Redesigning a nanobody against a barstar-like protein

Carboxylates are costly to bury, because a binder must make up for the water it strips from them, while exposed aromatic rings favor a close, nonpolar cover. The site studied here, on a barstar (barnase inhibitor) domain-containing protein from Niveibacterium, posed both problems at once, with acidic side chains lying among tryptophans and phenylalanines. Every structure and binding outcome below was computed, and none was measured.

The target sequence: MSPFQASAGLNGVFRCTTEQATALQRAAEQRRYITAAIDLPRDVSPPTIFEGFASAMRFPEWFGNNWDALADCLSDLSWLDEEGYLIILRGCGRAFPKHEGNWAMLMDILKESAAFWQREGVPFCVLVDEGPQDLPPLPIT

The starting nanobody: DVQLVESGGGLVQPGGSLRLSCAASESISRFRIMAWYRQGPGEQRELVAVIYVRGSTYYADSVKGRFTISRDNAKNMVYLLMSNLRPEDTAVYYCNRISKGPWGQGTQVTVSS

Backbone model:
Amino acid sequence: MSPFQASAGLNGVFRCTTEQATALQRAAEQRRYITAAIDLPRDVSPPTIFEGFASAMRFPEWFGNNWDALADCLSDLSWLDEEGYLIILRGCGRAFPKHEGNWAMLMDILKESAAFWQREGVPFCVLVDEGPQDLPPLPIT
Amino acid sequence: DVQLVESGGGLVQPGGSLRLSCAASESISRFRIMAWYRQGPGEQRELVAVIYVRGSTYYADSVKGRFTISRDNAKNMVYLLMSNLRPEDTAVYYCNRISKGPWGQGTQVTVSS
Repeated sequence: MSPFQASAGLNGVFRCTTEQATALQRAAEQRRYITAAIDLPRDVSPPTIFEGFASAMRFPEWFGNNWDALADCLSDLSWLDEEGYLIILRGCGRAFPKHEGNWAMLMDILKESAAFWQREGVPFCVLVDEGPQDLPPLPIT
Repeated sequence: DVQLVESGGGLVQPGGSLRLSCAASESISRFRIMAWYRQGPGEQRELVAVIYVRGSTYYADSVKGRFTISRDNAKNMVYLLMSNLRPEDTAVYYCNRISKGPWGQGTQVTVSS
């Protein structure tokens, strides 16, 4: 199974099963991709989102802890200097109606980041473990 | 490799102002996060200010409120506007990518009465 194609890479934000997330995580680690797993708490608030990404992706201490800073960091990642990126979001199978705006903002940022990295020729894949149906499913190997 | 050329330094009296410029040899929009550093006599190089491509900024406590970092991606320029300068701001100032060298020649700023 090779979910990361050589020419285009796997770029985007996809829903997946836990089994698929585990399999892709192993494949990405074998290719020396940066892999980051982020557990989203029931309160999907901006501070918890920023802390989750900063911790998992080792954002430097000057990270501004706001949406614009998150978007810029995800489209830079030069402190990691790797051949590809796999981000796994967990805890997303539950509905969060009162946090719908924060979820939508995060999804927009991740989709923009994936598009940026696709233009740069770098694999950037976000897996939403047991994610909502409005996300496209992970493409079959 | 990106070449970065700093300019705009000089001798200035306390309370004065200077604008430093950093010209890049290739598009700085590719480098989402840029910074100014400085190194005083006998001191370690220290981070002064950071600017994200979308315009958010970070400043060291010692310069907060007095310095303003900005960037012009179309012209491949990064700037540092320094106001209310103090003798302790005397240093060679460098711009760079936040995580990587190499360093340019820098530009000397001297604050002396």

Residues are numbered sequentially along each chain, without an antibody numbering scheme. Each round applied one or more substitutions to the best design so far, called the current lead. The starting nanobody could not be placed on the target with confidence.

Round 1 made V53Y in the binder's CDR2. Benchmarked against the start, the variant was predicted to bind better. A credible complex appeared, with the backbone of Y53 hydrogen-bonded to target D72. Valine has the same backbone groups, so this bond does not explain the gain, although tyrosine may have favored a suitable loop shape. Y53 was carried forward.

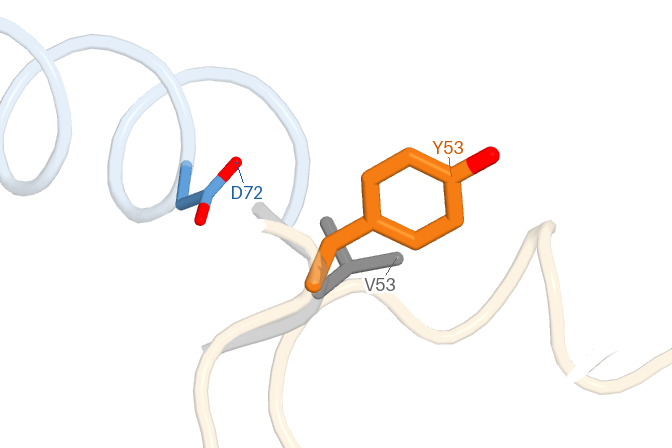
V53Y near target D72, with the old side chain in gray, the new one in orange and target residues in blue. Only one of the repeated predictions is pictured each time, with dashes for its possible hydrogen bonds; the description keeps to bonds found in a majority of the models.

Round 2 tried R32Y+S99M, in CDR1 and CDR3. The predicted outcome was a loss of binding. Binder R32 had rested against target S75, D76 and F116, with a backbone hydrogen bond to D76, while S99 only grazed target S78 and W79. The variant had no dependable binding mode. Losing a positive charge beside D76 was a plausible cause, but the methionine could also have contributed. Neither substitution was kept.

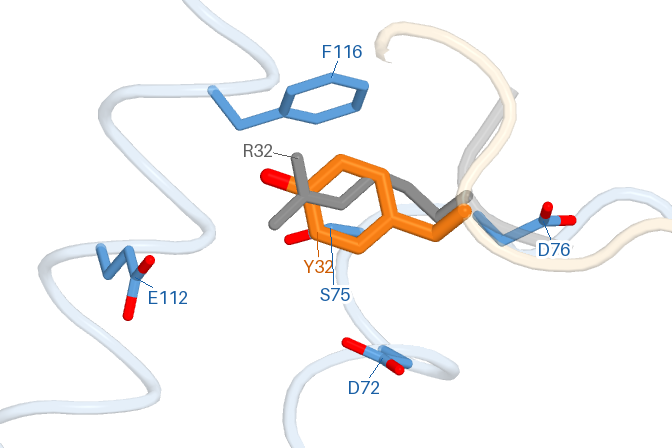
R32Y with target D72, S75, D76, E112 and F116.

Round 3 made R30K+R32K in CDR1. Following this pair, the binder was expected to hold the target more tightly. K30 preserved the salt bridge to target E120 and added packing against F116. K32 still lay against target S75, D76 and F116, though this model lacked its backbone bond to D76. Lysine retains the charge with a slimmer tip, which may have fitted better beside the phenylalanine ring. The two were credited jointly and entered the lead.

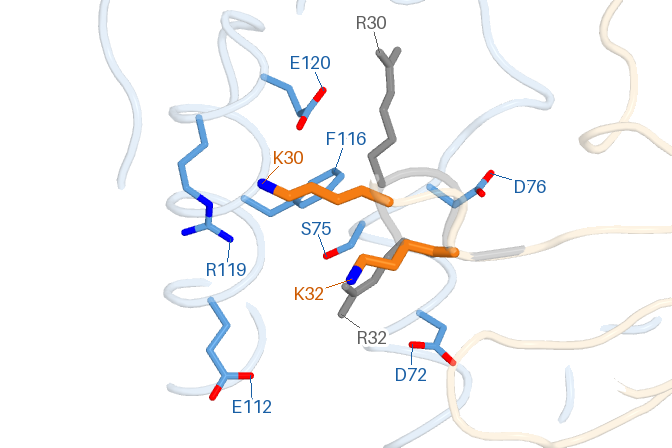
R30K+R32K with target residues including S75, D76, F116 and E120.

Round 4 tested Y53M+I98Q. With these, predicted binding came out far weaker than for the current lead. M53 kept the backbone bond to target D72. In CDR3, I98 had packed against target W62 and W79 and bonded through its backbone to S78, whereas Q98 lay against all three without that bond. Binder L47 also came into contact with W62. A polar amide probably suited the tryptophans less well than isoleucine, but the pairing left the blame uncertain. Both were dropped.

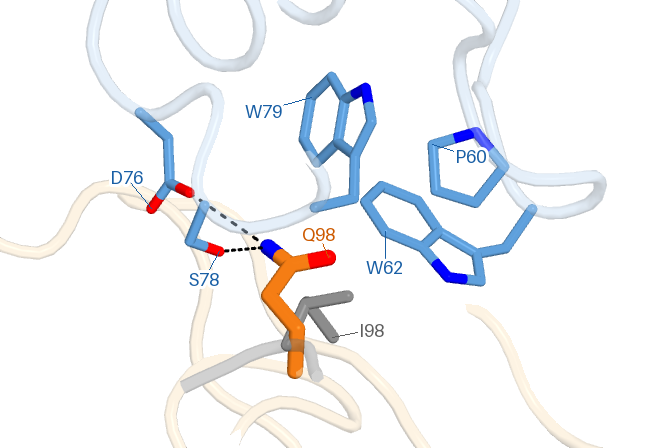
I98Q with target P60, W62, D76, S78 and W79.

Round 5 introduced R54H+Y58V in CDR2, and the computed result was tighter binding. H54 retained the packing on target D68 and D72 and the backbone bond to D72. It also reached A69 and replaced arginine's salt bridge to D72 with a hydrogen bond. V58 touched target W62 as tyrosine had, while binder Y52 lost a bond to the W62 backbone. A compact polar ring could evidently serve this acidic helix, though the gain belonged to the pair. This variant became the current lead.

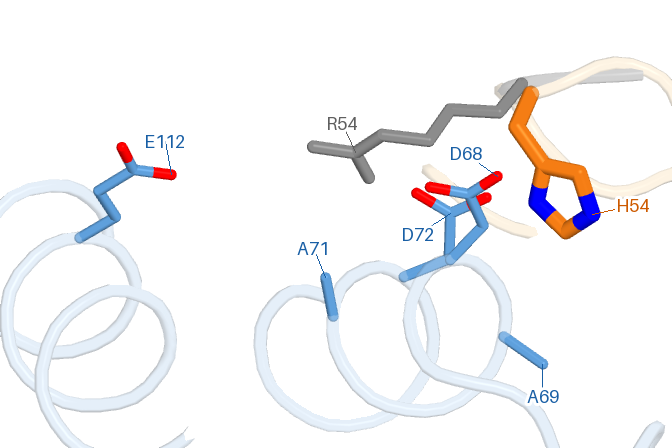
R54H with target D68, A69, A71, D72 and E112.

Round 6 made I33M in CDR1. Set against the current lead, it was predicted to bind far worse. Binder I33 had nestled among target W62, C73, D76 and W79, with its backbone bonded to D76. With methionine, the complex could no longer be modelled reliably. Both residues are hydrophobic, so the spot probably depended on isoleucine's short, branched shape. I33 stayed.

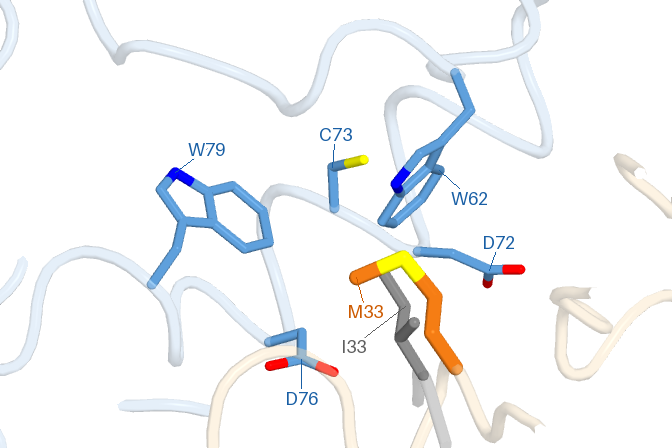
I33M with target W62, D72, C73, D76 and W79.

Round 7 combined H54R+S56L in CDR2. The outcome was no real change in predicted binding. R54 formed salt bridges with target D68, D72 and E112 and kept the backbone bond, but lost histidine's contact with A69. Binder S56 had made no consistent contact, and L56 only brushed target G64, N66 and A69. The extra charge pairs brought no net benefit, perhaps because of the cost of shedding water. The lead was unchanged.

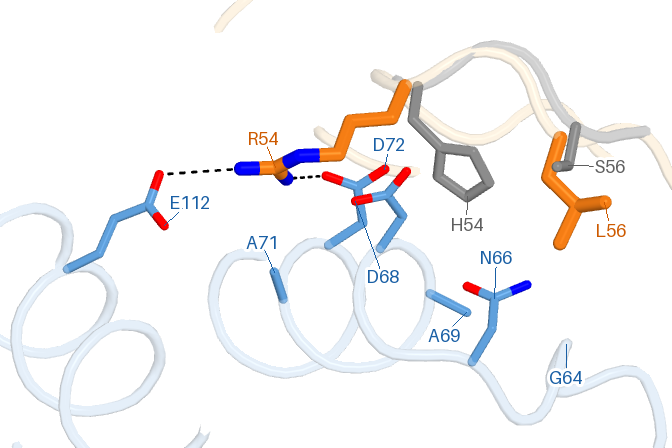
H54R+S56L with target residues including G64, N66, D68, D72 and E112.

Round 8 tested H54R alone. After this substitution, the binder was expected to bind far less tightly. Histidine's contacts with target D68, A69 and D72 gave way to an uncertain placement. Comparison with round 7 suggested that L56 had compensated for arginine, though its light contacts did not show how. This variant also amounted to the round 3 design plus Y58V, so valine alone had not produced the gain in round 5. H54 was retained.

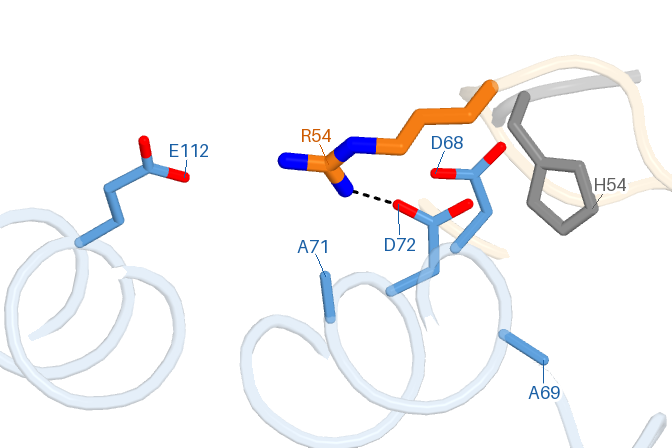
H54R with target D68, A69, A71, D72 and E112.

Round 9 tried I33T+Y52D, with which modelled binding came out far weaker. In CDR2, binder Y52 had packed against target W62, A69 and D72 and hydrogen-bonded to the G64 backbone. The variant found no convincing position. Threonine brought a hydroxyl into the largely nonpolar space around binder position 33, and aspartate put a negative charge near target D72. Either could have been responsible, and both were discarded.

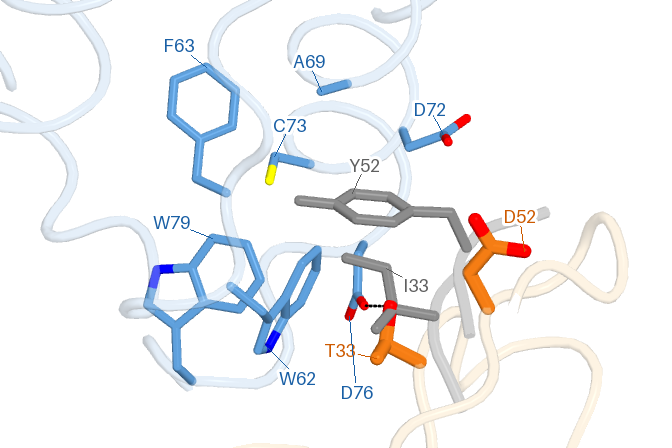
I33T+Y52D with target residues including W62, A69, D72, C73 and W79.

Round 10 made Y52N, for which much weaker binding was computed. Again no trustworthy complex emerged, this time without any added charge. Asparagine can form hydrogen bonds, but it probably lacked the surface to cover target W62 and the length to reach G64. Y52 remained.

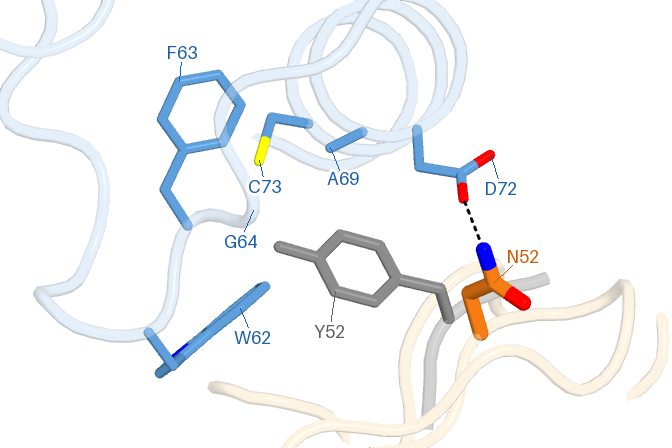
Y52N with target W62, F63, G64, A69, D72 and C73.

Round 11 made R97H in CDR3. Relative to the current lead, the variant fell far behind in predicted binding. Binder R97 had formed salt bridges with target D76 and E82, bonded to the D76 backbone and packed on S78. H97 made only a backbone bond to S78. Elsewhere, binder K32 lost target F116, and Y52 gained a bond to the target's W62 backbone. Shorter and mostly neutral, histidine seemed unable to span the two acids, and it was rejected.

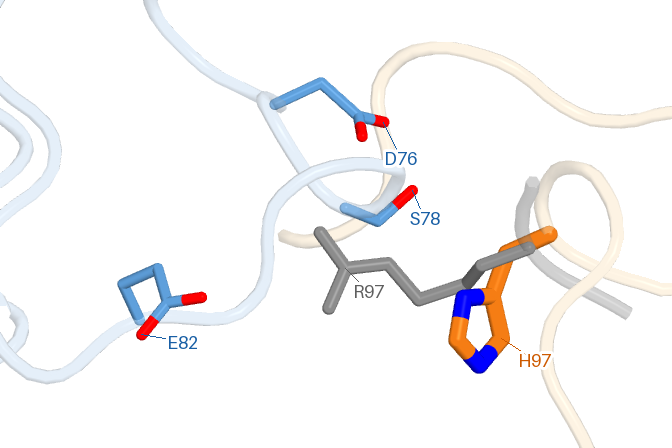
R97H with target D76, S78 and E82.

Round 12 tested Y52W. The predicted outcome was a large loss of binding. Tyrosine's contacts with target W62, G64, A69 and D72 were replaced by no reliable arrangement. Aromatic character alone was apparently insufficient, since tryptophan is bulkier and lacks the hydroxyl. The lead kept Y52.

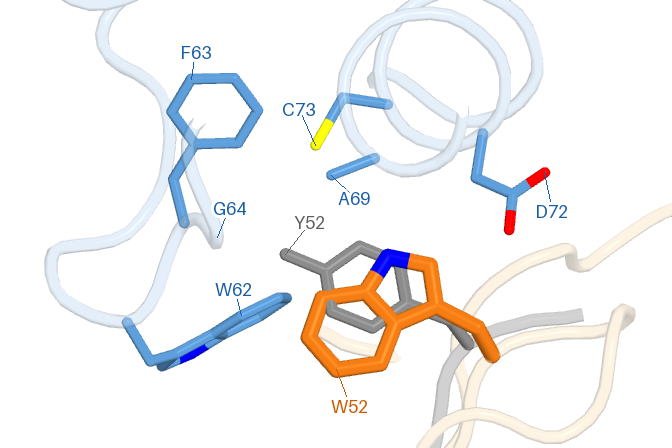
Y52W with target W62, F63, G64, A69, D72 and C73.

Round 13 paired K30H+H54Q. Following these substitutions, the binder was expected to hold on far less tightly. K30 had lain against target F116 and paired with E120, while H54 had engaged D68, A69 and D72. The variant could not be positioned with any certainty. It had given up both a dependable positive charge and the ring at position 54, and the two effects could not be separated. Neither change was adopted.

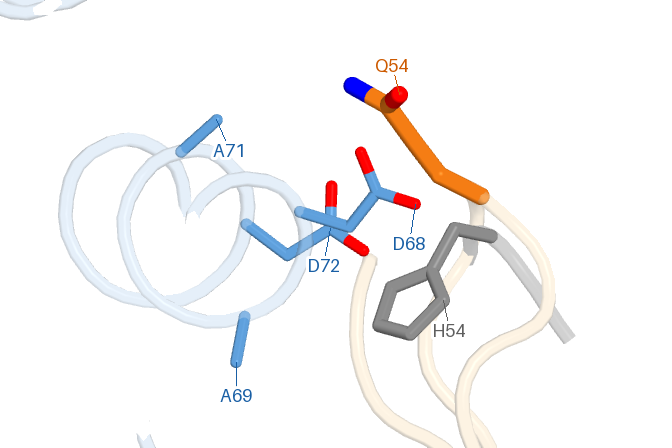
H54Q with target D68, A69, A71 and D72.

Round 14 tried Y53L, and predicted binding came out much weaker than for the current lead. The backbone bond to target D72 survived. Binder S99 gained packing on target W79, while K32 lost F116. These shifts explained little, but the valine, methionine and leucine results together suggested that tyrosine supported the binding loops in a way that aliphatic side chains did not. Y53 stayed.

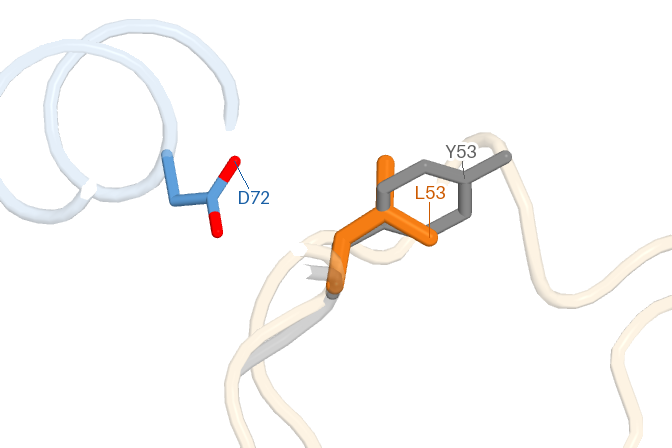
Y53L beside target D72.

Round 15 made Y52N+Y53E, and far weaker binding was computed. Both tyrosines had contacted target D72, and without them no dependable complex formed. Y52N had already been damaging alone, so any repulsion between the new glutamate and D72 remained conjecture. The pair was set aside.

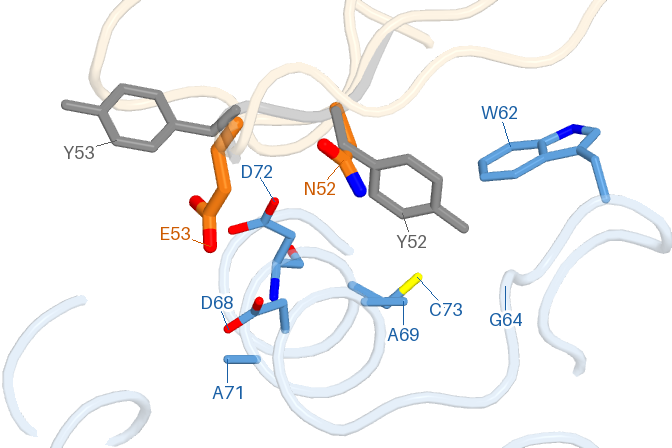
Y52N+Y53E laid onto the earlier design's pose, with target residues including W62, G64, D68 and D72.

Round 16 made K100Y in CDR3. Benchmarked against the current lead, it was predicted to bind far worse. Neither side chain touched the target consistently, and the only new contact joined binder Y52 to the target's W62 backbone. The contacts did not account for the loss, although lysine may have offered longer-range attraction to the acidic surface. K100 was kept.

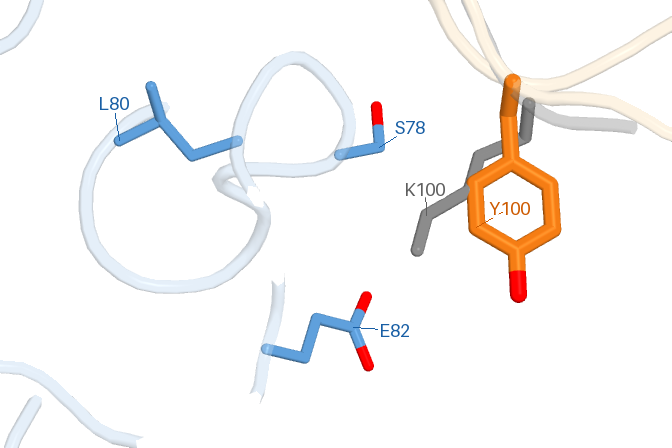
K100Y with target S78, L80 and E82.

Round 17 combined Y52R+K100R. The outcome was a steep drop in predicted binding, with no credible placement. Position 100, which had no stable contact, kept its charge, whereas position 52 lost the ring that had covered target W62. Earlier rounds made Y52R the likelier cause, though it was not isolated. Both were dropped.

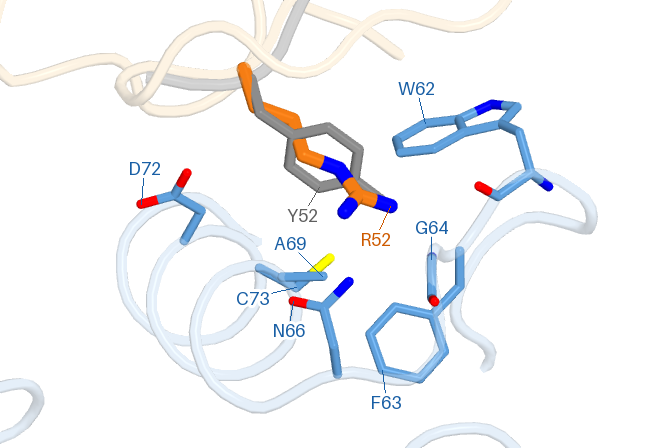
Y52R laid onto the earlier design's pose, with target residues including W62, G64, A69 and D72.

Round 18 tested H54Y+R97M. After these substitutions, the binder was expected to bind far less tightly. Y54 kept the packing on target D68 and A69 and the backbone bond to D72, and bonded to N66, but lost histidine's other contacts with D72. M97 made only a backbone bond to target S78. Binder I33 and I98 both lost target W79 and K32 lost F116, although Y52 gained a bond to the W62 backbone. Losing the salt bridges to target D76 and E82 echoed round 11, but Y54 may have shared the blame. Neither was kept.

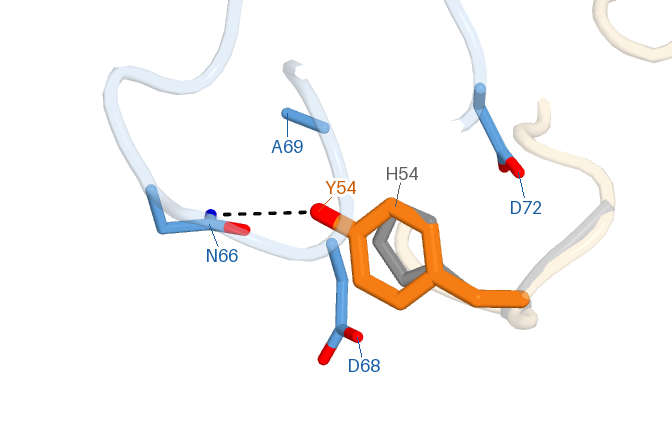
H54Y with target N66, D68, A69 and D72.

The best design overall was the one from round 5, carrying R30K+R32K+V53Y+R54H+Y58V. It was predicted to bind far better than the start, with a confidently modelled interface.

The final sequence: DVQLVESGGGLVQPGGSLRLSCAASESISKFKIMAWYRQGPGEQRELVAVIYYHGSTVYADSVKGRFTISRDNAKNMVYLLMSNLRPEDTAVYYCNRISKGPWGQGTQVTVSS

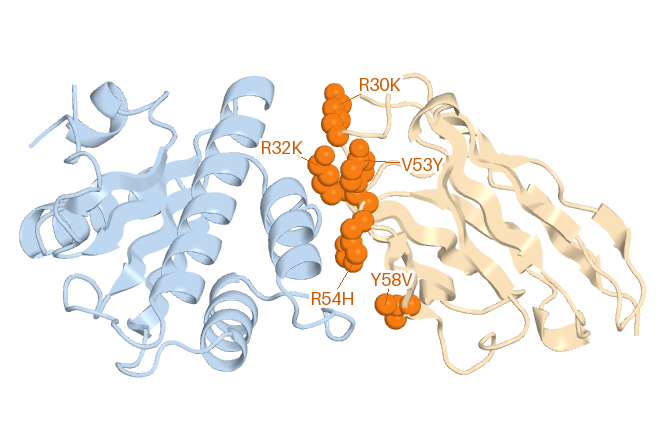
The final complex, with the target in pale blue, the binder in pale orange and side chains that differ from the start as orange spheres.

For this target, the predictions favored a snug nonpolar center bordered by well-placed polar groups. Binder I33 and I98 covered target W62 and W79, with V50 and V58 also against W62. Position 52 needed tyrosine, which combined packing with a bond to the target's G64 backbone, and position 53 favored tyrosine for less visible reasons. Around the edge, the models preferred histidine at 54 against target D68, A69 and D72, arginine at 97 between D76 and E82, and lysines at 30 and 32 beside F116, with K30 pairing with E120.

The predictions argued against reshaping I33, replacing either of those tyrosines, putting polar side chains against the tryptophans, or removing positive charge from CDR3, even at K100, which had no lasting contact. They gave no support to adding salt bridges for their own sake, since the value of arginine at 54 depended on its neighbors.